A minibinder against an Acinetobacter phage gp6-like head-tail connector protein

The target is the phage gp6-like head-tail connector protein from Acinetobacter.

Target sequence: MSDYNITLEKLKQYLSVVHSRDDQFIESLIQVAIEDVQNCIDRRFDDPTTWGNIALVDPSNNIPAPLEAAVKMVVDDLYHNRSTQFDKSLFDNKTFTRLFSPYRKMGV

Starting binder sequence: SSPAEEAEEAAIFRQLRRRAPELLPTFFLILIANWEHEQALASGDPKDIRRTRRELDRLIRKFERELRRAQ

Predicted structure:
């Protein structure tokens, strides 16, 4: 169905890919990533009942910026890394909490 | 978001995808909640600002609990 205006051109810019050799591959990853993000959060972009009855897809077929960002990050991962390895030994609560400081806006 | 914020989000995503993918659902929800809070700040509606701040804080605490369990 729709790519929610998450286009090949947007992804090539995000990935910094200047050649066209992987165009068809990147296009296929966009569709996979859209499905992957939706399954991950257990919500459908085009189904308001999964979002508290709020329509996220606007009349121009765009989704909110954070969801587009999530799709791009998944495409980037799929494009550069065919496998995901799990290694818990490097996580430290203190270090990881510091990584979330951008989301902690005081007084607002 | 700023380019610096986007780079931080991508760095966090890469670490989670590789090291703790079970935390990705809450991470993505935090991105959404942060965006909703930013929209509320721009609108200036005090009720929306408080509501979205509470939800964002709730999700961050949830993520911190999940991170502790994953270690």
């Amino acid at each position: 169905m729709s790519d929610y205006n998450i286009t090949l051109e947007k992804l090539k810019q995000y990935l910094s890919v200047v050649h066209s050799r992987d165009d068809q591959f990147i296009e296929s990853l966009i569709q996979v990533a859209i499905e992957d993000v939706q399954n991950c959060i257990d919500r459908r972009f085009d189904d308001p009942t999964t979002w508290g009855n709020i329509a996220l897809v606007d009349p121009s077929n765009n989704i909110p910026a954070p969801l587009e960002a999530a799709v791009k990050m998944v495409v980037d991962d799929l494009y550069h890394n065919r496998s995901t390895q799990f290694d818990k030994s490097l996580f430290d609560n203190k270090t990881f909490t510091r990584l979330f400081s951008p989301y902690r806006k005081m007084g607002v | 978001s700023s380019p610096a914020e986007e780079a931080e989000e991508a760095a966090i995503f890469r670490q989670l995808r590789r090291r703790a993918p079970e935390l990705l659902p809450t991470f993505f929800l935090i991105l959404i909640a942060n965006w909703e809070h930013e929209q509320a700040l721009a609108s200036g509606d005090p009720k929306d600002i408080r509501r979205t701040r509470r939800e964002l804080d709730r999700l961050i605490r949830k993520f911190e609990r999940e991170l502790r369990r994953a270690q």

Nothing here is measured; every structure and every effect on binding is a computed prediction.

The first variant, L31M with D57E, has improved predicted affinity. In the binder's second helix, Leu31 only grazes target Pro66 and Met73, whereas the longer, flexible methionine packs against both. Position 57, in the third helix, makes no stable contact before or after, so Met31 is the likelier contributor, although it is not tested alone. This variant becomes the parent, the design on which further replacements are made.

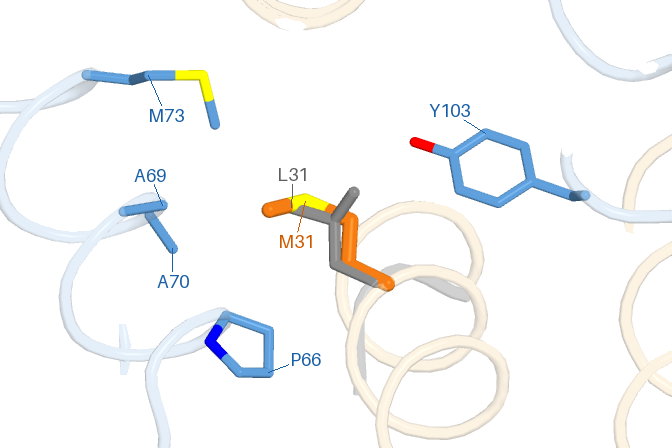
L31M beside target Pro66 and Met73, with the old side chain gray, the new one orange and target residues blue. Only one of the repeated predictions is pictured each time, with dashes for its possible hydrogen bonds; the text counts only contacts that most of the models share.

With Q15I and F27Y, predicted binding moves downward. Ile15, in the first helix, gains packing against target Phe91 and Thr95, but Tyr27 gives up the contact with target Phe100 and only brushes Tyr103 as the binder shifts. The added hydroxyl may suit that nonpolar site poorly. The parent is kept.

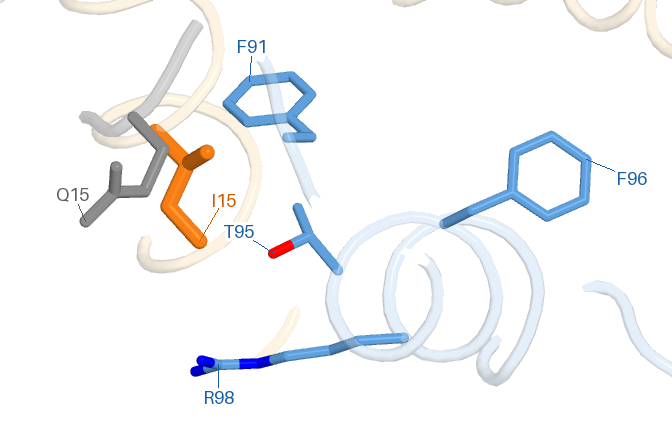
Q15I beside target Phe91 and Thr95.

The verdict on F13M with R53D is greatly reduced predicted binding. Binder Phe13 lies against target Met73, Val74 and Asp77. Methionine keeps only the first two, and binder Arg17 also stops packing against Asp77, while Asp53 merely skims target Gly107. The aromatic ring may fill this site better than a slender chain. Neither replacement is retained.

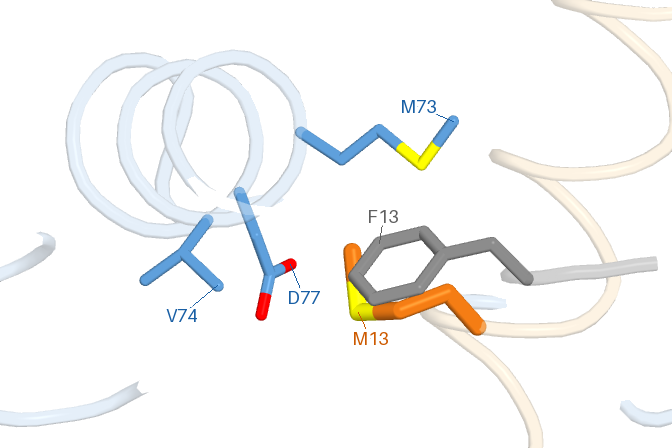
F13M beside target Met73, Val74 and Asp77.

Introduced together, L16I and P25I severely impair predicted binding. In the parent, which stands, Leu16 rests on target Phe91 and Pro25 on target Cys40. The variant cannot be placed with confidence, so its contacts offer no explanation.

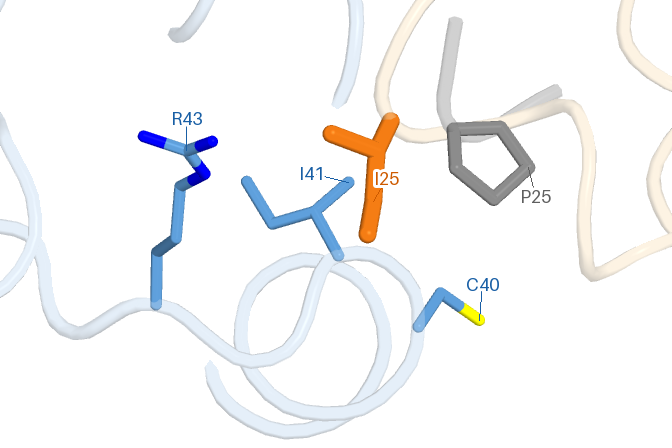
P25I beside target Cys40, Ile41 and Arg43.

F13Q with R18M gives a badly compromised predicted affinity and is discarded. The pair puts a polar amide in place of the ring that covers target Met73 and Val74, and removes an arginine only lightly touching target Asp77 and Asn81. Loss of the ring is a plausible cause, but no reliable complex emerges.

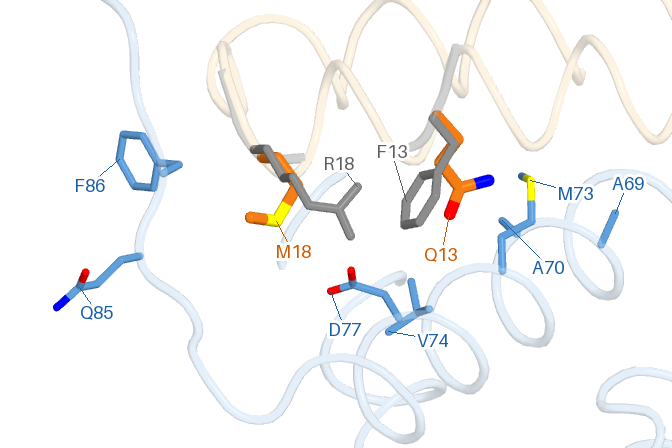
F13Q and R18M laid onto the parent's pose, near target Met73, Val74, Asp77 and Phe86.

For R19Q with R53L, the direction of predicted binding is upward. Binder Arg19 scarcely reaches target Phe86; glutamine packs against it and hydrogen-bonds to target Ser89 and the Asp87 backbone. Leu53 gives a previously idle position a nonpolar contact with target Pro102, and binder Ile12 and Gln15 gain contacts too. Either replacement could be responsible, and both pass into the new parent.

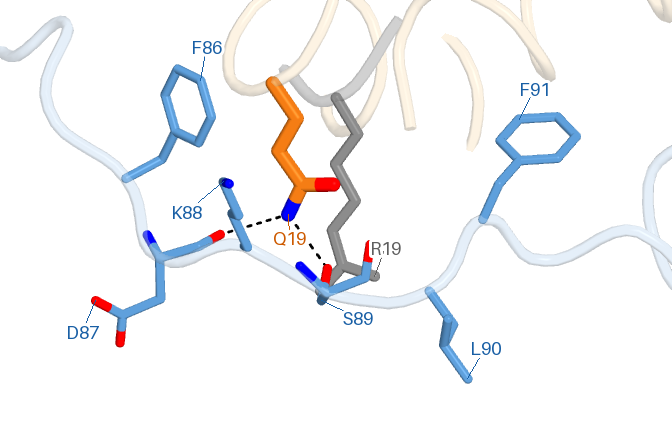
R19Q beside target Phe86, Asp87 and Ser89.

The prediction for E9N with Q19R is reduced binding. Asn9, in the first helix, exchanges glancing contacts for a hydrogen bond to target Tyr103. The restored Arg19 lies against target Phe91 without the glutamine's hydrogen bonds. The binder also shifts, and its Glu8 loses a salt bridge to target Arg98. These losses may outweigh the gains, and the parent stays.

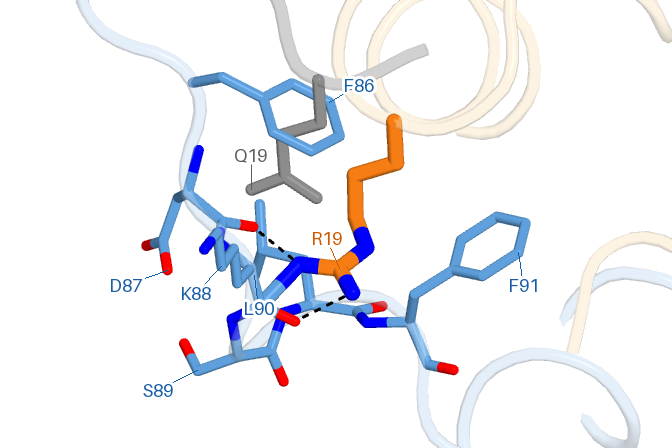
Q19R beside target Phe86, Ser89 and Phe91.

When introduced into the parent, E5R and M31I sharply weaken modelled binding. Arg5 keeps its position's packing against target Leu99 and adds a backbone hydrogen bond, but brings positive charge close to target Arg104. Ile31 retains target Pro66 and Phe100 while losing Ala70 and Met73. Charge repulsion and the shorter reach of isoleucine may both contribute, and the pair is dropped.

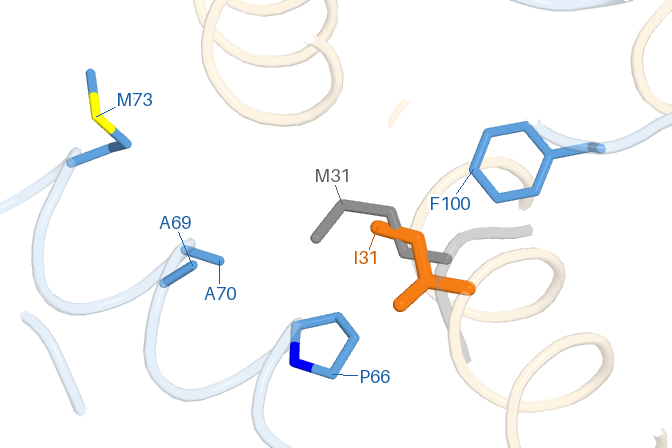
M31I beside target Pro66, Ala70, Met73 and Phe100.

The variant carrying F28T and L41S has lower predicted affinity and is set aside. Binder Phe28 spans target Cys40, Ile41 and Ala70, of which the small threonine reaches only Ile41. Farther along the second helix, Ser41 loses the leucine's contact with target Lys105. Both remove nonpolar bulk, which may explain why the binder moves.

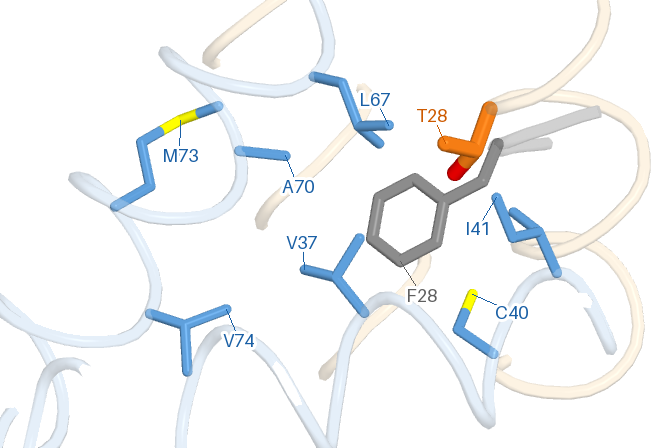
F28T beside target Cys40, Ile41 and Ala70.

With E9N, Q19R and L29F together, predicted binding rises. Asn9 only brushes target Met73, and Arg19 again trades its hydrogen bonds for target Phe91. Where binder Leu29 meets only target Ile41, phenylalanine extends to Arg43 and Trp51. Because E9N and Q19R without it set the same parent back, the gain can be assigned to L29F, whose broad ring probably suits the flat arginine and tryptophan side chains. All three replacements enter the new parent.

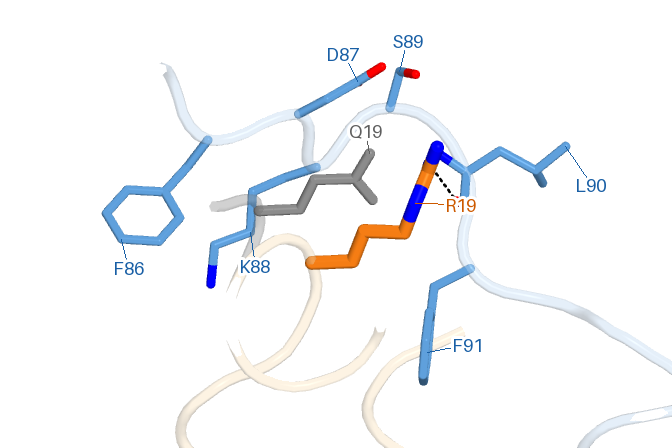
Q19R beside the target loop from Phe86 to Phe91.

The verdict on F13M, R19H and M31V is much weaker predicted binding. They alter the binder residues resting on target Met73, Val74, Asp77, Phe91 and Pro66, each for a smaller side chain. With no trustworthy placement of the variant, the loss cannot be apportioned. The parent is unchanged.

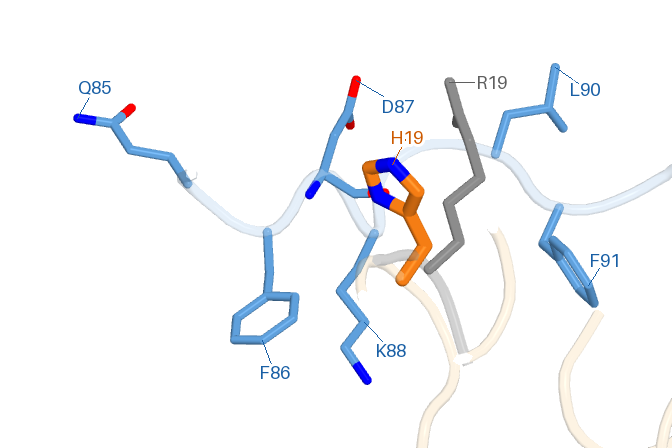
R19H laid onto the parent's pose, near target Phe86 and Phe91.

Introducing E5K and P21G greatly impairs predicted binding, and neither is kept. Binder Glu5 hardly touches target Lys105, Pro21 has no stable partner, and the variant's position is uncertain, so contacts explain little. Lysine might be repelled by nearby positive charge, and glycine might loosen the start of the second helix.

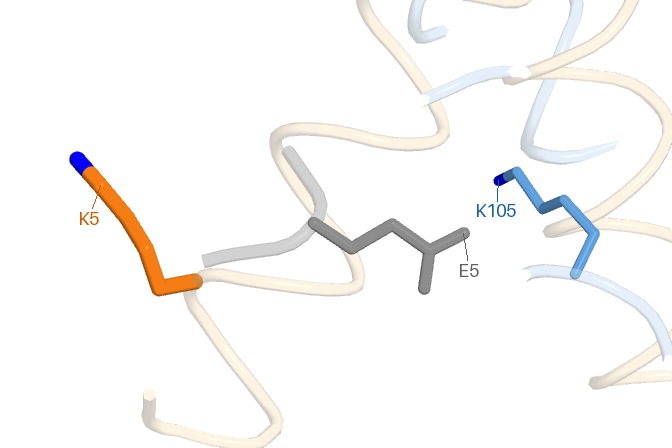
E5K laid onto the parent's pose, near target Lys105.

L16Q with R17L gives a far poorer computed affinity. Binder Leu16 packs against target Phe91, and Arg17 forms salt bridges with target Asp36 and Asp77. Neither new residue holds a contact, and the binder shifts. The pair appears to mismatch both sites, offering an amide to an aromatic ring and a hydrocarbon to two carboxylates. The parent remains.

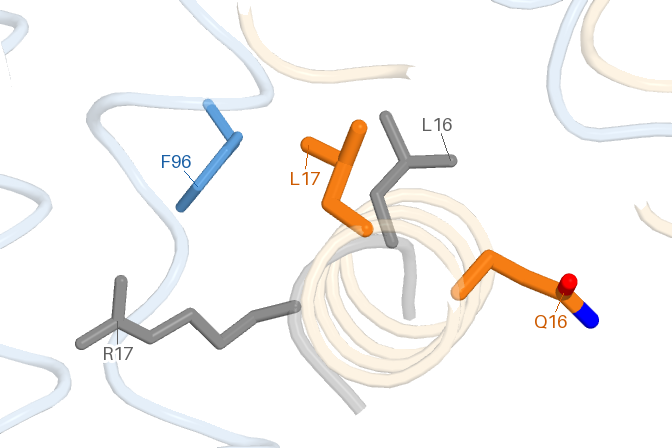
L16Q and R17L near target Phe96, with the parent laid onto the new pose.

For L16V, R17K and F28H, the direction of predicted binding is downward. The shorter Val16 barely reaches target Phe91. Lys17 lies against target Asp77 but forms neither salt bridge, suggesting that charge alone does not substitute for arginine's forked end. His28 keeps target Ile41 and Ala70 but loses Cys40. None is carried forward.

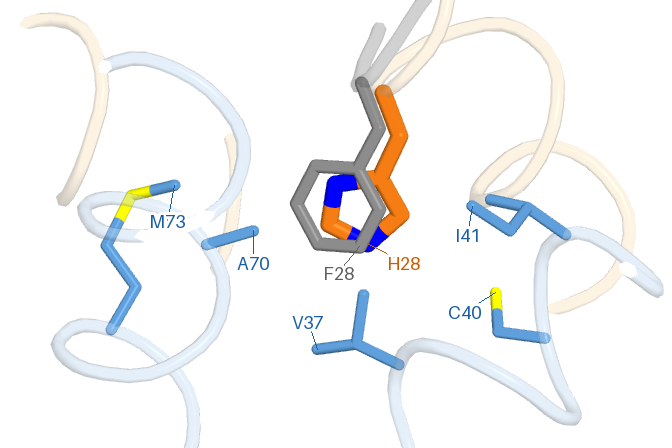
F28H beside target Cys40, Ile41 and Ala70.

The prediction for L16I, A20L and Q71R is reduced binding. Ile16 adds target Phe96 to its Phe91 contact, and Leu20, in a binder loop, newly reaches Phe91. However, the binder shifts, its Leu67 leaves Phe91, and the terminal Arg71 lacks the glutamine's hydrogen bond to that residue's backbone. The new packing may come at the expense of the old, and the parent is retained.

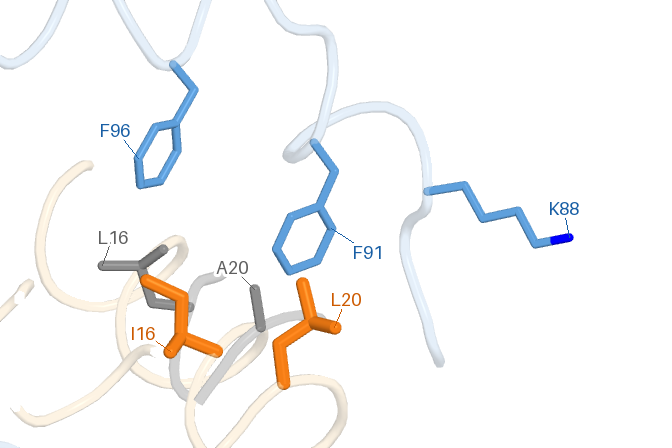
L16I and A20L beside target Phe91 and Phe96.

Placed in the parent, P21Q and F29Q strongly impair modelled binding and are rejected. Binder position 21 stays without a stable contact. Gln29 hydrogen-bonds to the backbone of target Cys40 but surrenders the packing against Ile41, Arg43 and Trp51 as the pose changes. That bond seems a poor exchange for the ring, though losing the proline may also matter.

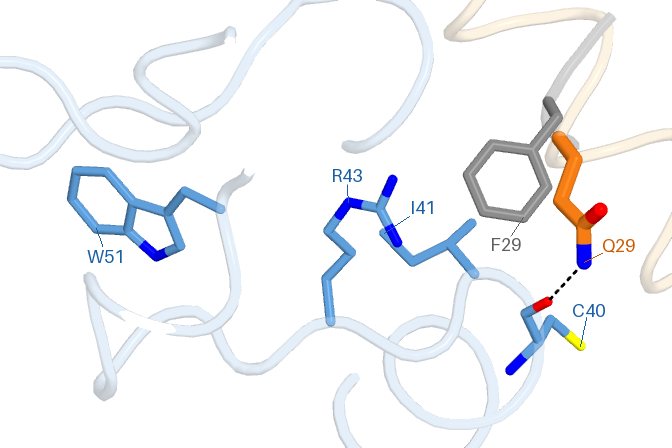
F29Q beside target Cys40, Ile41, Arg43 and Trp51.

Combining R19M, F29E and W35I leaves predicted affinity severely compromised. Met19 moves from target Phe91 to Phe86, Glu29 swaps aromatic packing for a salt bridge with target Arg43, and Ile35 keeps target Pro66 but loses Pro64. The binder shifts, and the salt bridge apparently cannot repay the removal of two rings from its second helix. The parent stands.

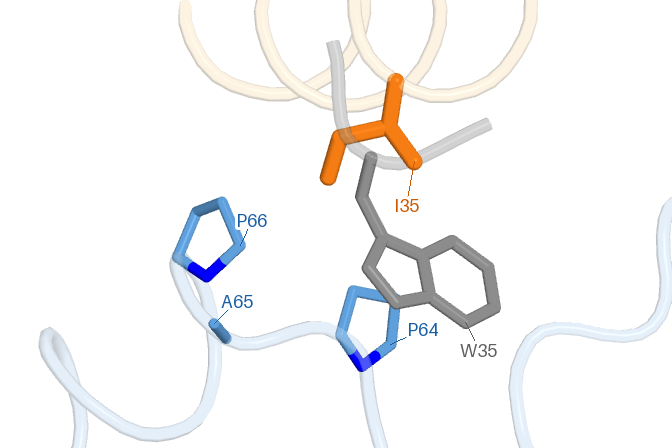
W35I beside target Pro64 and Pro66.

With I12F and E57Y, predicted binding falls. Binder Ile12 fits among target Phe96, Leu99 and Phe100, whereas phenylalanine, perhaps too bulky there, meets Thr95 and Phe96 in a shifted pose. Tyr57 loses the contact that Glu57 makes with target Met106 in this parent. Neither replacement is adopted.

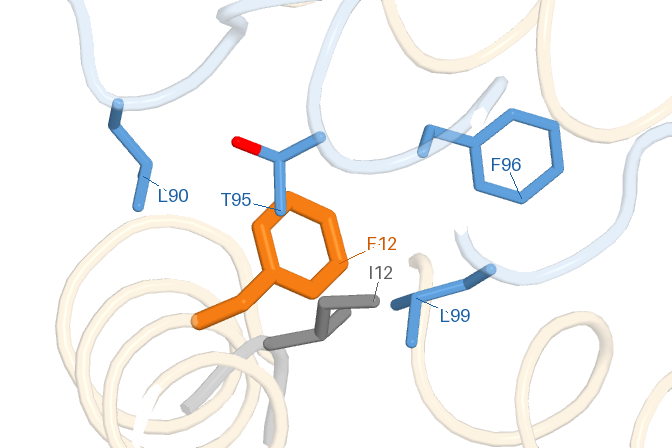
I12F near target Thr95, Phe96 and Leu99, with the parent laid onto the new pose.

The best design overall is the tenth variant, which carries E9N, L29F, L31M, R53L and D57E, with position 19 back at its original arginine. Its interface is modelled with confidence, and it is predicted to bind far better than the starting design.

Final binder sequence: SSPAEEAENAAIFRQLRRRAPELLPTFFFIMIANWEHEQALASGDPKDIRRTLRELERLIRKFERELRRAQ

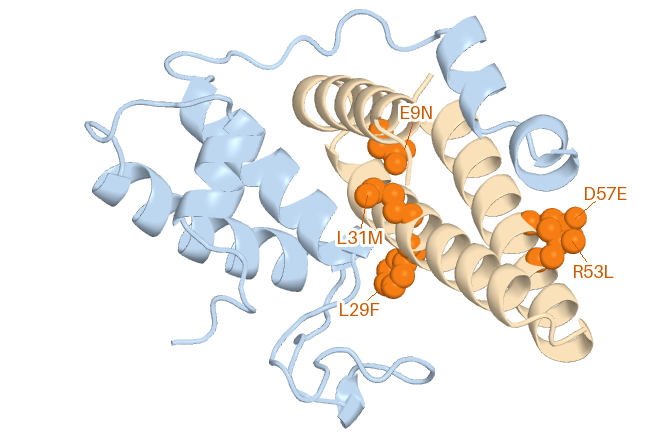
The final complex, with the target pale blue, the binder pale orange and side chains that differ from the start as orange spheres.

Against this target, the predictions favor broad nonpolar packing supported by well-placed salt bridges. On the binder's first helix, that means Ile12 against target Phe96, Leu99 and Phe100, an aromatic Phe13 over Met73 and Val74, Leu16 against Phe91, and Arg17 pairing with Asp36 and Asp77. On the second, they favor Phe27 against target Phe100, Phe28 across Cys40, Ile41 and Ala70, a long, flexible Met31 reaching Pro66 and Met73, and Trp35 over Pro64 and Pro66. The best-isolated gain is binder Phe29, against target Ile41, Arg43 and Trp51. On the third helix, Leu53 and Glu57 meet target Met106, while Phe63 and Leu67 cover target Phe96.

The predictions disfavor shrinking the binder's aromatic residues or making them polar, replacing Arg17 or the prolines at 21 and 25, enlarging Ile12, and placing positive charge at position 5, although each caution rests on replacements made in combination. They generally favor preserving existing packing over trading it for a new hydrogen bond or salt bridge.